Interviewer: The target is a bacterial Acb2/Tad1 hairpin domain-containing protein: MENQNLSYGGKLVGLNNTPTGNELVYQFKKNVAAKIDTLNDLRATSESQEQKRLCSVAITELEGALLWAVKALTFDK

The starting antibody Fv, numbered sequentially along each chain, is: VH: QVQLQESGPGLVKPSETLSLTCTVSGFEISNNALHWVRQAPGKGLEWLGVIWDEDVPDYNTPFTSRLTISVDTSKNQFSLKLSSVTAADTAVYYCARGAAGAFAHWGQGTLVTVSS VL: EIVLTQSPDFQSVTPKEKVTITCRASQSVGRRLHWYQQKPDQSPKLLIKHVVFLESGIPSRFSGSGSGTDFTLTINSLEAEDAATYYCQQSSPSSSTFGQGTKLEIK

The two are predicted to dock like this:
């Protein structure tokens, strides 16, 4: 994927807003974005309202978990 | 720049349907968590519901029989319909965008009065 | 339904003092607890998301703590502009509730 054409997950996690030189944070965000994209694709193709809702909830929980993950990854003793 | 703005009639008669529209800009409405919240005069905030995408709402339990939230992606709008209103439904109605479960972006709110 | 109970309902405070506001949930909400400020005739303004994460543009005198059922919003060295009503909000997976609010006034 081109940097200028971020996926849905890439936009949601703010992949291009990661501070320069923080490779662990960048890679972690990239991996989470990929999982969000998987859920978004499932949501787009599902014929089940309940499955769509579960995808949306999962994406929301991943957003919250990412806040804590970045805090852990940037922890400085 | 993210903006949300509520619009609709400020006065609704009892037993009729309250209908509001939220127009958004600065983001695509699809695949965003879009919420309605209200506040009766002098009272606290009350969450009404969310629409997770075009087809998937979750409503606060007391409102499940009266509330419909829907999306019109072609107009970048989402709306609220609340049927069979009474004076208890008089409130300022807000639309808001959710991110990680929190509401960072709110409309300015619109007062709806239910009165004969 | 998860009920959020704030304390106190009202507090009159002197500038420069430390203020704490508590929010207690009727069952665990994990860390899905957020804080808002609302001034008269304005929309609510997000202060803190997920217990501890200060929203961009919010002064560092605001902080949050807690987990599970007991949460605290702290204002270190209150300023006159902080006179407002404060709300907590929980975001369980498919629903949300707000606390009843805490009104702060400046003496």
């Amino acid at each position: 994927m081109e940097n200028q054409n971020l996926s849905y997950g890439g936009k949601l996690v703010g992949l291009n807003n990661t501070p320069t030189g923080n490779e662990l944070v960048y890679q972690f965000k990239k991996n989470v974005a990929a999982k969000i994209d998987t859920l978004n694709d499932l949501r787009a193709t599902s014929e089940s309202q309940e499955q769509k809702r579960l995808c949306s909830v999962a994406i929301t929980e991943l957003e919250g978990a990412l806040l804590w993950a970045v805090k852990a990854l940037t922890f400085d003793k | 720049q993210v903006q949300l703005q509520e619009s609709g009639p400020g006065l609704v008669k009892p037993s009729e349907t309250l209908s509001l529209t939220c127009t958004v800009s600065g983001f695509e409405i699809s695949n965003n968590a879009l919420h309605w919240v209200r506040q009766a005069p002098g009272k606290g905030l009350e969450w009404l519901g969310v629409i997770w995408d075009e087809d998937v709402p979750d409503y606060n339990t007391p409102f499940t029989s009266r509330l419909t939230i829907s999306v019109d992606t072609s107009k970048n709008q989402f709306s609220l319909k609340l049927s069979s209103v009474t004076a208890a439904d008089t409130a300022v109605y807000y639309c808001a965008r959710g991110a990680a479960g929190a509401f960072a972006h709110w409309g300015q709110g619109t007062l709806v009065t239910v009165s004969s | 339904e998860i009920v959020l109970t704030q304390s106190p309902d009202f507090q009159s405070v002197t500038p420069k003092e430390k203020v704490t506001i508590t929010c207690r949930a009727s069952q665990s909400v994990g860390r899905r607890l957020h804080w808002y400020q609302q001034k008269p005739d304005q929309s609510p303004k997000l202060l803190i998301k997920h217990v501890v994460f200060l929203e961009s543009g919010i002064p560092s005198r605001f902080s949050g703590s807690g987990s599970g059922t007991d949460f605290t919003l702290t204002i270190n060295s209150l300023e006159a502009e902080d006179a407002a009503t404060y709300y907590c909000q929980q975001s369980s997976p498919s629903s949300s509730t707000f606390g009843q609010g805490t009104k702060l006034e400046i003496k």

Designer: Every structure and binding effect here is computed rather than measured in a laboratory.

Interviewer: What is the expected binding outcome of light F53S?

Designer: Probably greatly diminished binding. Light F53, in CDR-L2, rests against target L67, W68 and K71. Small, polar serine presumably cannot cover that largely hydrophobic patch, and the mutant has no reliable predicted placement.

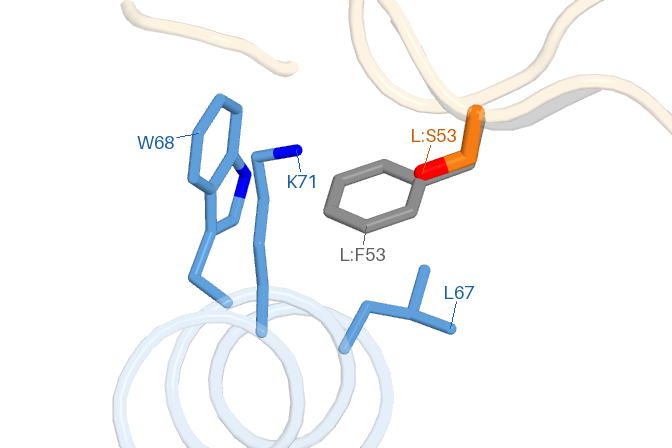
Light F53S overlaid on the template's pose, with the old side chain gray, the new one orange, and target L67, W68 and K71 blue. Each close-up shows one of several predicted models, with close polar atoms joined by dashes; the text follows the consensus of the predictions, so the two can differ.

Interviewer: Would you expect light F53Y to loosen the hold?

Designer: Yes, the predicted hold loosens sharply. Tyrosine keeps the ring, but its hydroxyl may be awkward to accommodate. With no dependable bound structure, that remains a guess.

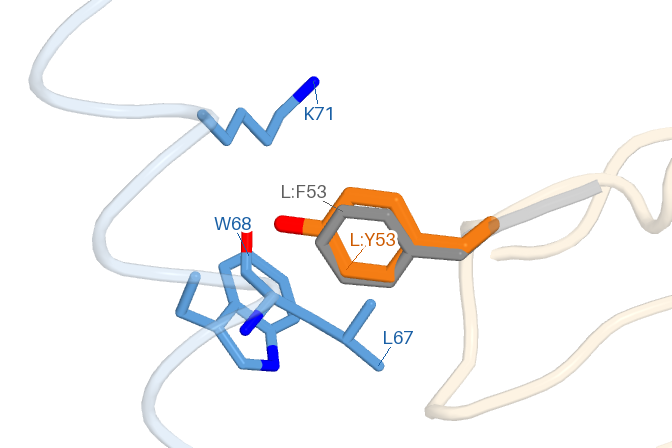
Light F53Y overlaid on the template's pose beside target L67, W68 and K71.

Interviewer: Could light R31K with light F53M give a tighter hold?

Designer: No, a far looser one is predicted. Light R31, in CDR-L1, shares target W68 with light F53, so both substitutions alter the same patch. The mutant's placement is uncertain, and their effects cannot be separated.

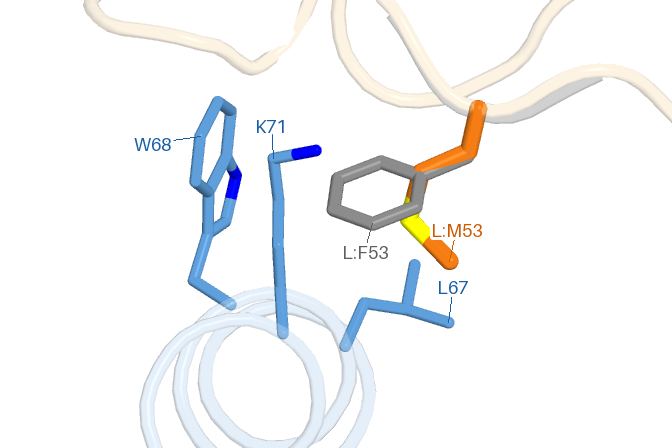
Light F53M overlaid on the template's pose beside target L67, W68 and K71.

Interviewer: Estimate whether heavy N31G with heavy A99Q improves, impairs or maintains binding.

Designer: It likely improves binding, and this mutant becomes the template. In CDR-H1, glycine gives up asparagine's packing against target Y8 and R43 but keeps the backbone hydrogen bond to Y8. In CDR-H3, position 99 only grazes target E63 either way. These contacts don't explain the gain, and neither substitution can be credited alone.

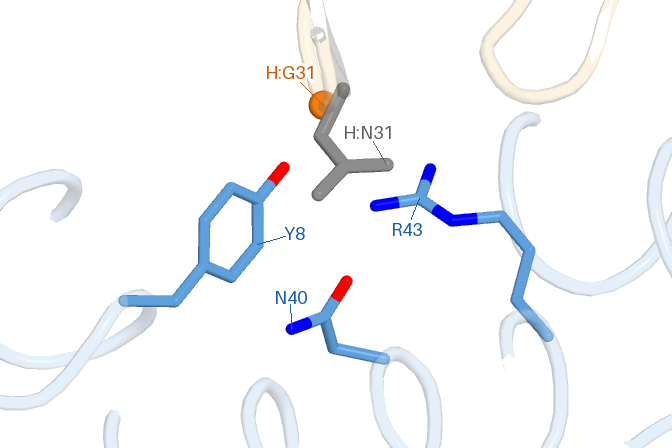
Heavy N31G with target Y8, N40 and R43.

Interviewer: Light F53Y on this new template: good idea or bad idea?

Designer: Bad idea; predicted binding drops. The ring still meets target L67, W68 and K71, and tyrosine adds a hydrogen bond to the L67 backbone. Perhaps that bond doesn't repay the cost of taking the hydroxyl out of water.

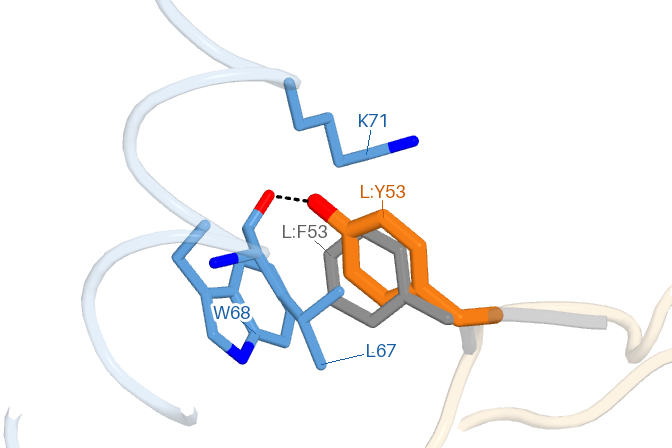
Light F53Y with target L67, W68 and K71.

Interviewer: What outcome do you expect from light R31H?

Designer: Probably improved binding, so it joins the template. Both residues lie against target W68. Histidine's compact ring may suit the flat tryptophan better than a long, flexible arginine does.

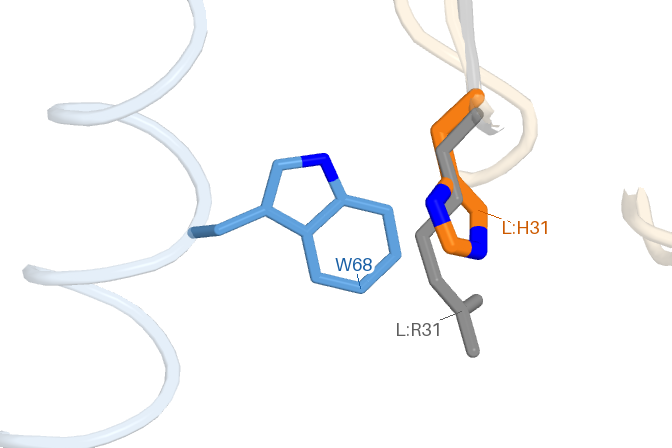
Light R31H with target W68.

Interviewer: Would light V52Y loosen the hold?

Designer: Yes, it is predicted to loosen. This CDR-L2 position contacts target W68 as either valine or tyrosine. The larger ring finds no additional partner and may fit less comfortably.

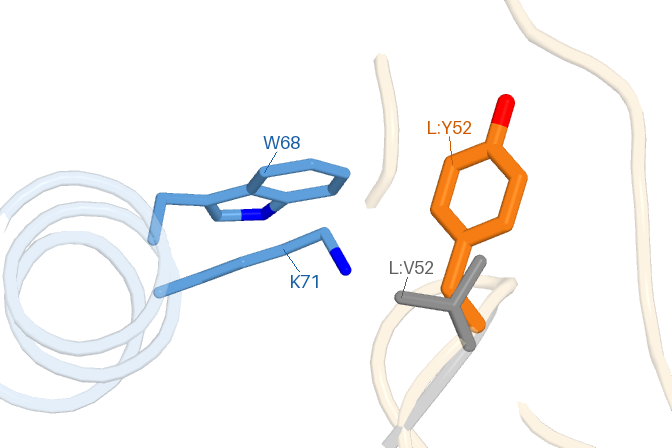
Light V52Y with target W68 and K71.

Interviewer: Could light F53L tighten it?

Designer: No, the modelled hold is much looser. Leucine still reaches target L67, W68 and K71, but nearby light H50 loses its contact with L67. Hydrophobicity alone seems insufficient; phenylalanine's flat shape probably matters too.

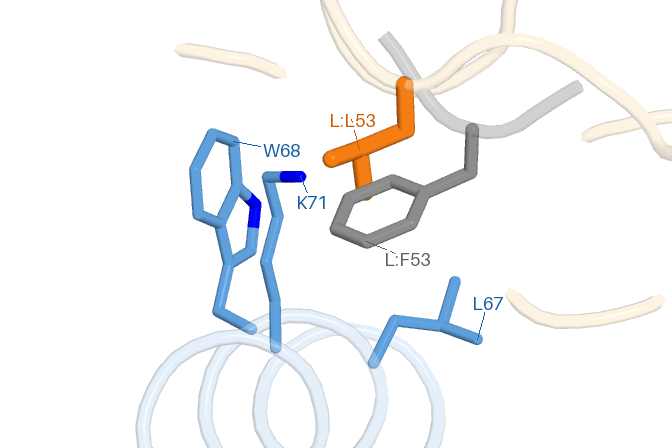
Light F53L with target L67, W68 and K71.

Interviewer: Does heavy A33P improve, impair or maintain binding, by your estimate?

Designer: It improves predicted binding and is carried into the template. Alanine at this CDR-H1 position has no consistent target contact, while proline just brushes target T60. So faint a touch explains little, but proline's restricted backbone may steady the loop in a useful shape.

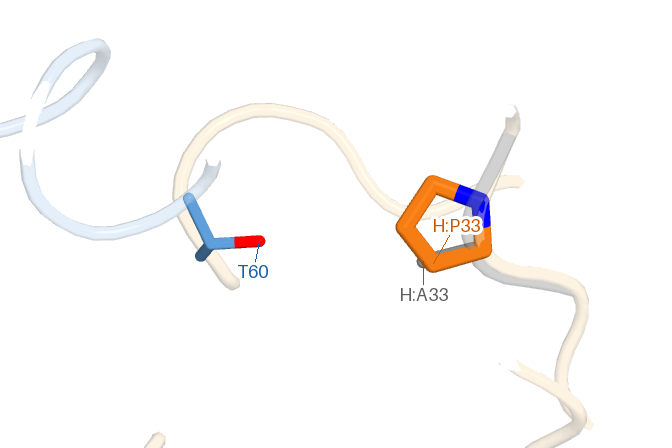
Heavy A33P with target T60.

Interviewer: Heavy G98M with light S95P: good or bad for binding?

Designer: Bad; binding is expected to drop. These CDR-H3 and CDR-L3 positions make no lasting target contact before or after, yet heavy D58 loses its salt bridge to target R53. Removing glycine or adding proline could reshape a loop and act indirectly.

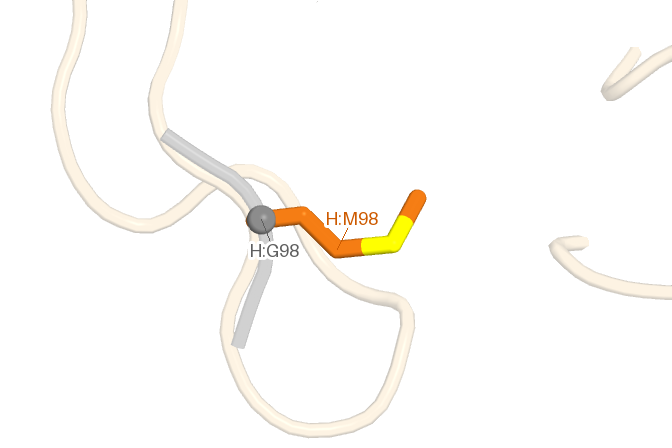
Heavy G98M, with no target residue close enough to draw.

Interviewer: What is the expected outcome of heavy P33V?

Designer: Probably diminished binding. Valine skims target T60 as proline does, and heavy W52 even gains packing with target R53 and a backbone hydrogen bond to S56. The contacts don't account for the decline, though it fits the idea that proline helps through loop shape.

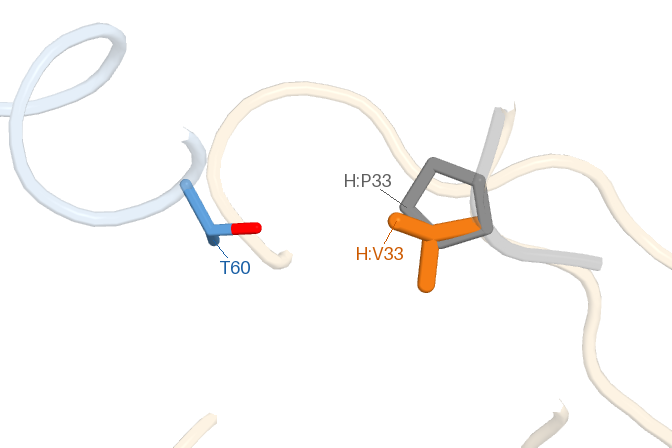
Heavy P33V with target T60.

Interviewer: Would you expect heavy A100M to loosen the hold?

Designer: Yes, the computed hold loosens. In CDR-H3, alanine sits against target E63 and makes a backbone hydrogen bond to it. Methionine touches both E63 and L67, and heavy D58 gains packing with target R53, but the bond to E63 disappears. The extra bulk may displace the backbone.

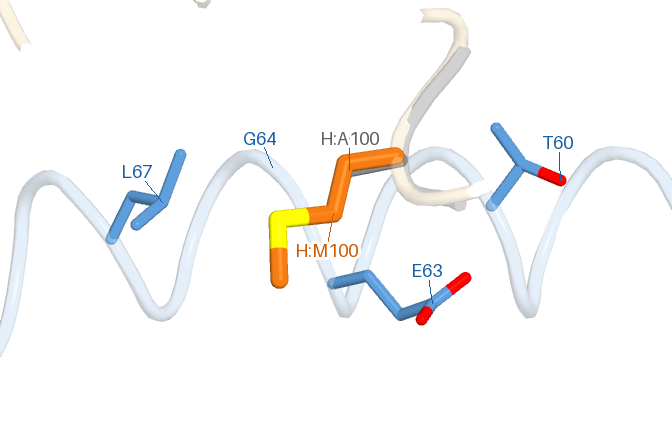
Heavy A100M with target T60, E63, G64 and L67.

Interviewer: Could light S96W give a tighter hold?

Designer: No, the predicted hold stays similar, and the template keeps serine. Neither residue steadily engages the target from this CDR-L3 position, so the large ring apparently has little to offer.

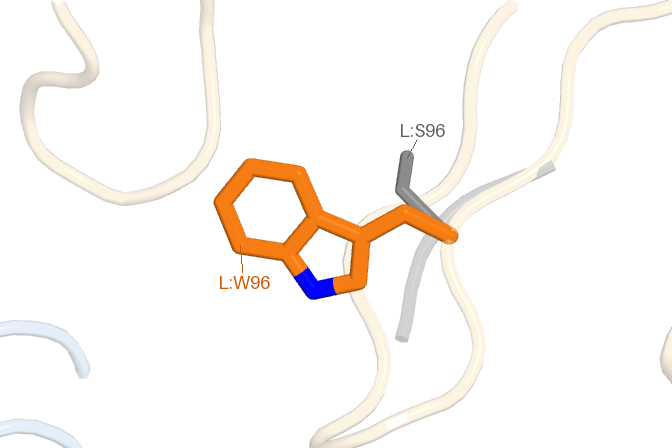
Light S96W, with no target residue close enough to draw.

Interviewer: Estimate the effect of heavy G98M with light S94L.

Designer: The pair likely maintains binding and isn't kept. Methionine now grazes target T60, while leucine in CDR-L3 turns serine's faint touch on target R53 into packing. Heavy D55 also gains a salt bridge to target K52, all without evident benefit.

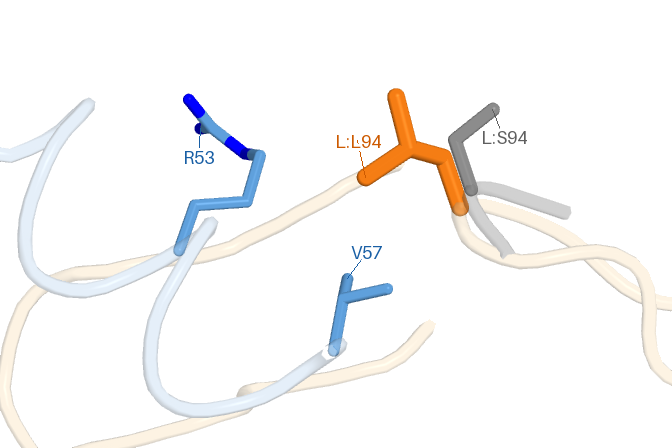
Light S94L in the double mutant, with target R53 and V57.

Interviewer: Light S94L alone: good idea or bad?

Designer: Neither, really. Predicted binding holds steady, and the template stands. Leucine again lies against target R53, which also gains packing from heavy D58 and a backbone hydrogen bond from heavy P57. However, heavy W52 loses contact with target V57, so the changes may cancel. Heavy G98M thus looks neutral here, hinting that light S95P is the trouble in the earlier pair.

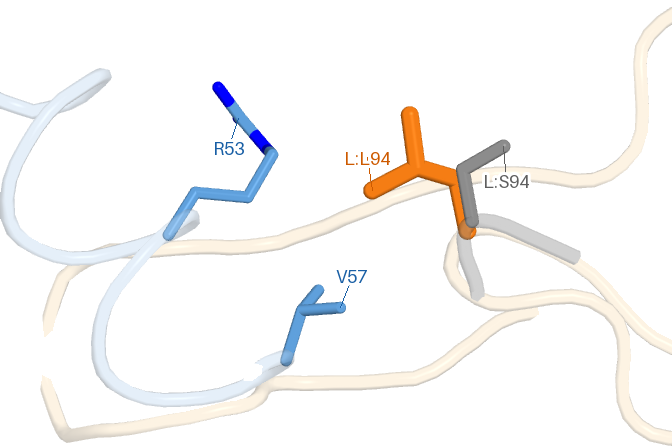
Light S94L with target R53 and V57.

Interviewer: What binding outcome do you expect from light R32L?

Designer: Probably diminished binding. This CDR-L1 arginine forms a salt bridge with target E61. Leucine, shorter and uncharged, makes no stable contact in its place, so the lost charge pairing is the likely cause.

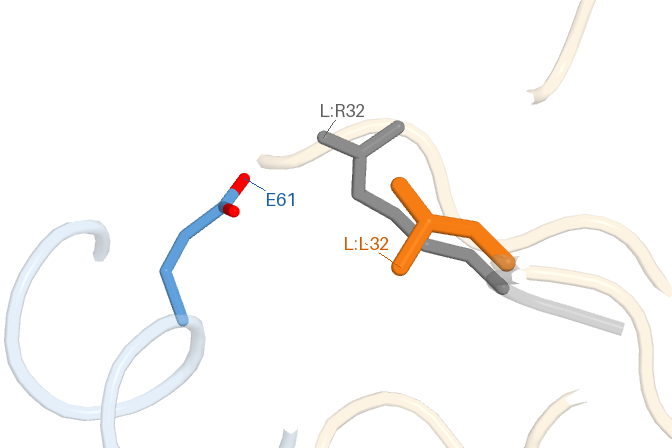
Light R32L with target E61.

Interviewer: Would heavy D55L with light P93E loosen the hold?

Designer: Yes, a looser hold is predicted. In CDR-H2, leucine trades a backbone hydrogen bond to target Q49 for packing against K52. In CDR-L3, glutamate loses proline's nonpolar contact with target V57. Heavy W52 also leaves V57, and heavy D53 loses its packing and salt bridge with target R43. Light R32 gains packing against target E61, apparently too little to compensate. Either substitution, or both, could be responsible.

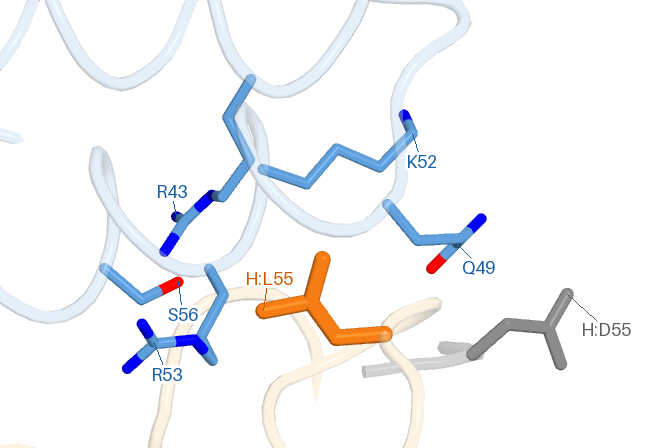
Heavy D55L with target R43, Q49, K52, R53 and S56.

Interviewer: Which design comes out best overall?

Designer: The template carrying heavy N31G, A33P and A99Q with light R31H. It is predicted to bind far better than the start, with moderate confidence in its modelled interface: VH: QVQLQESGPGLVKPSETLSLTCTVSGFEISGNPLHWVRQAPGKGLEWLGVIWDEDVPDYNTPFTSRLTISVDTSKNQFSLKLSSVTAADTAVYYCARGQAGAFAHWGQGTLVTVSS VL: EIVLTQSPDFQSVTPKEKVTITCRASQSVGHRLHWYQQKPDQSPKLLIKHVVFLESGIPSRFSGSGSGTDFTLTINSLEAEDAATYYCQQSSPSSSTFGQGTKLEIK

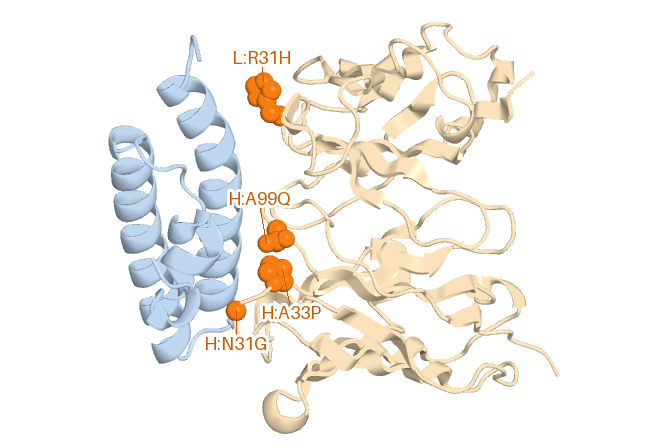
The final complex, with the target pale blue, the binder pale orange and side chains that differ from the start as orange spheres.

Interviewer: What does this target want from a binder?

Designer: The predictions favor close-fitting cover for the target's helical patch of L67, W68 and K71. That means phenylalanine at light 53, histidine at light 31 and compact valine at light 52, with light K49 and H50 against L67. Further along, heavy W52, heavy V56 and light P93 supply nonpolar surface for target K52, R53, S56 and V57.

The favored design also pairs opposite charges: light R32 with target E61, heavy D53 with target R43, and heavy D58 with target R53. Heavy G31, D55 and A100 make backbone hydrogen bonds to target Y8, Q49 and E63 respectively, and proline is preferred at heavy 33, possibly for loop shape.

The predictions argue against replacing light F53, even with tyrosine, adding bulk at light 52 or heavy 100, and removing the charge at light 32. Larger side chains at light 94 or 96 bring no expected gain, and an extra contact is no guarantee of better predicted binding.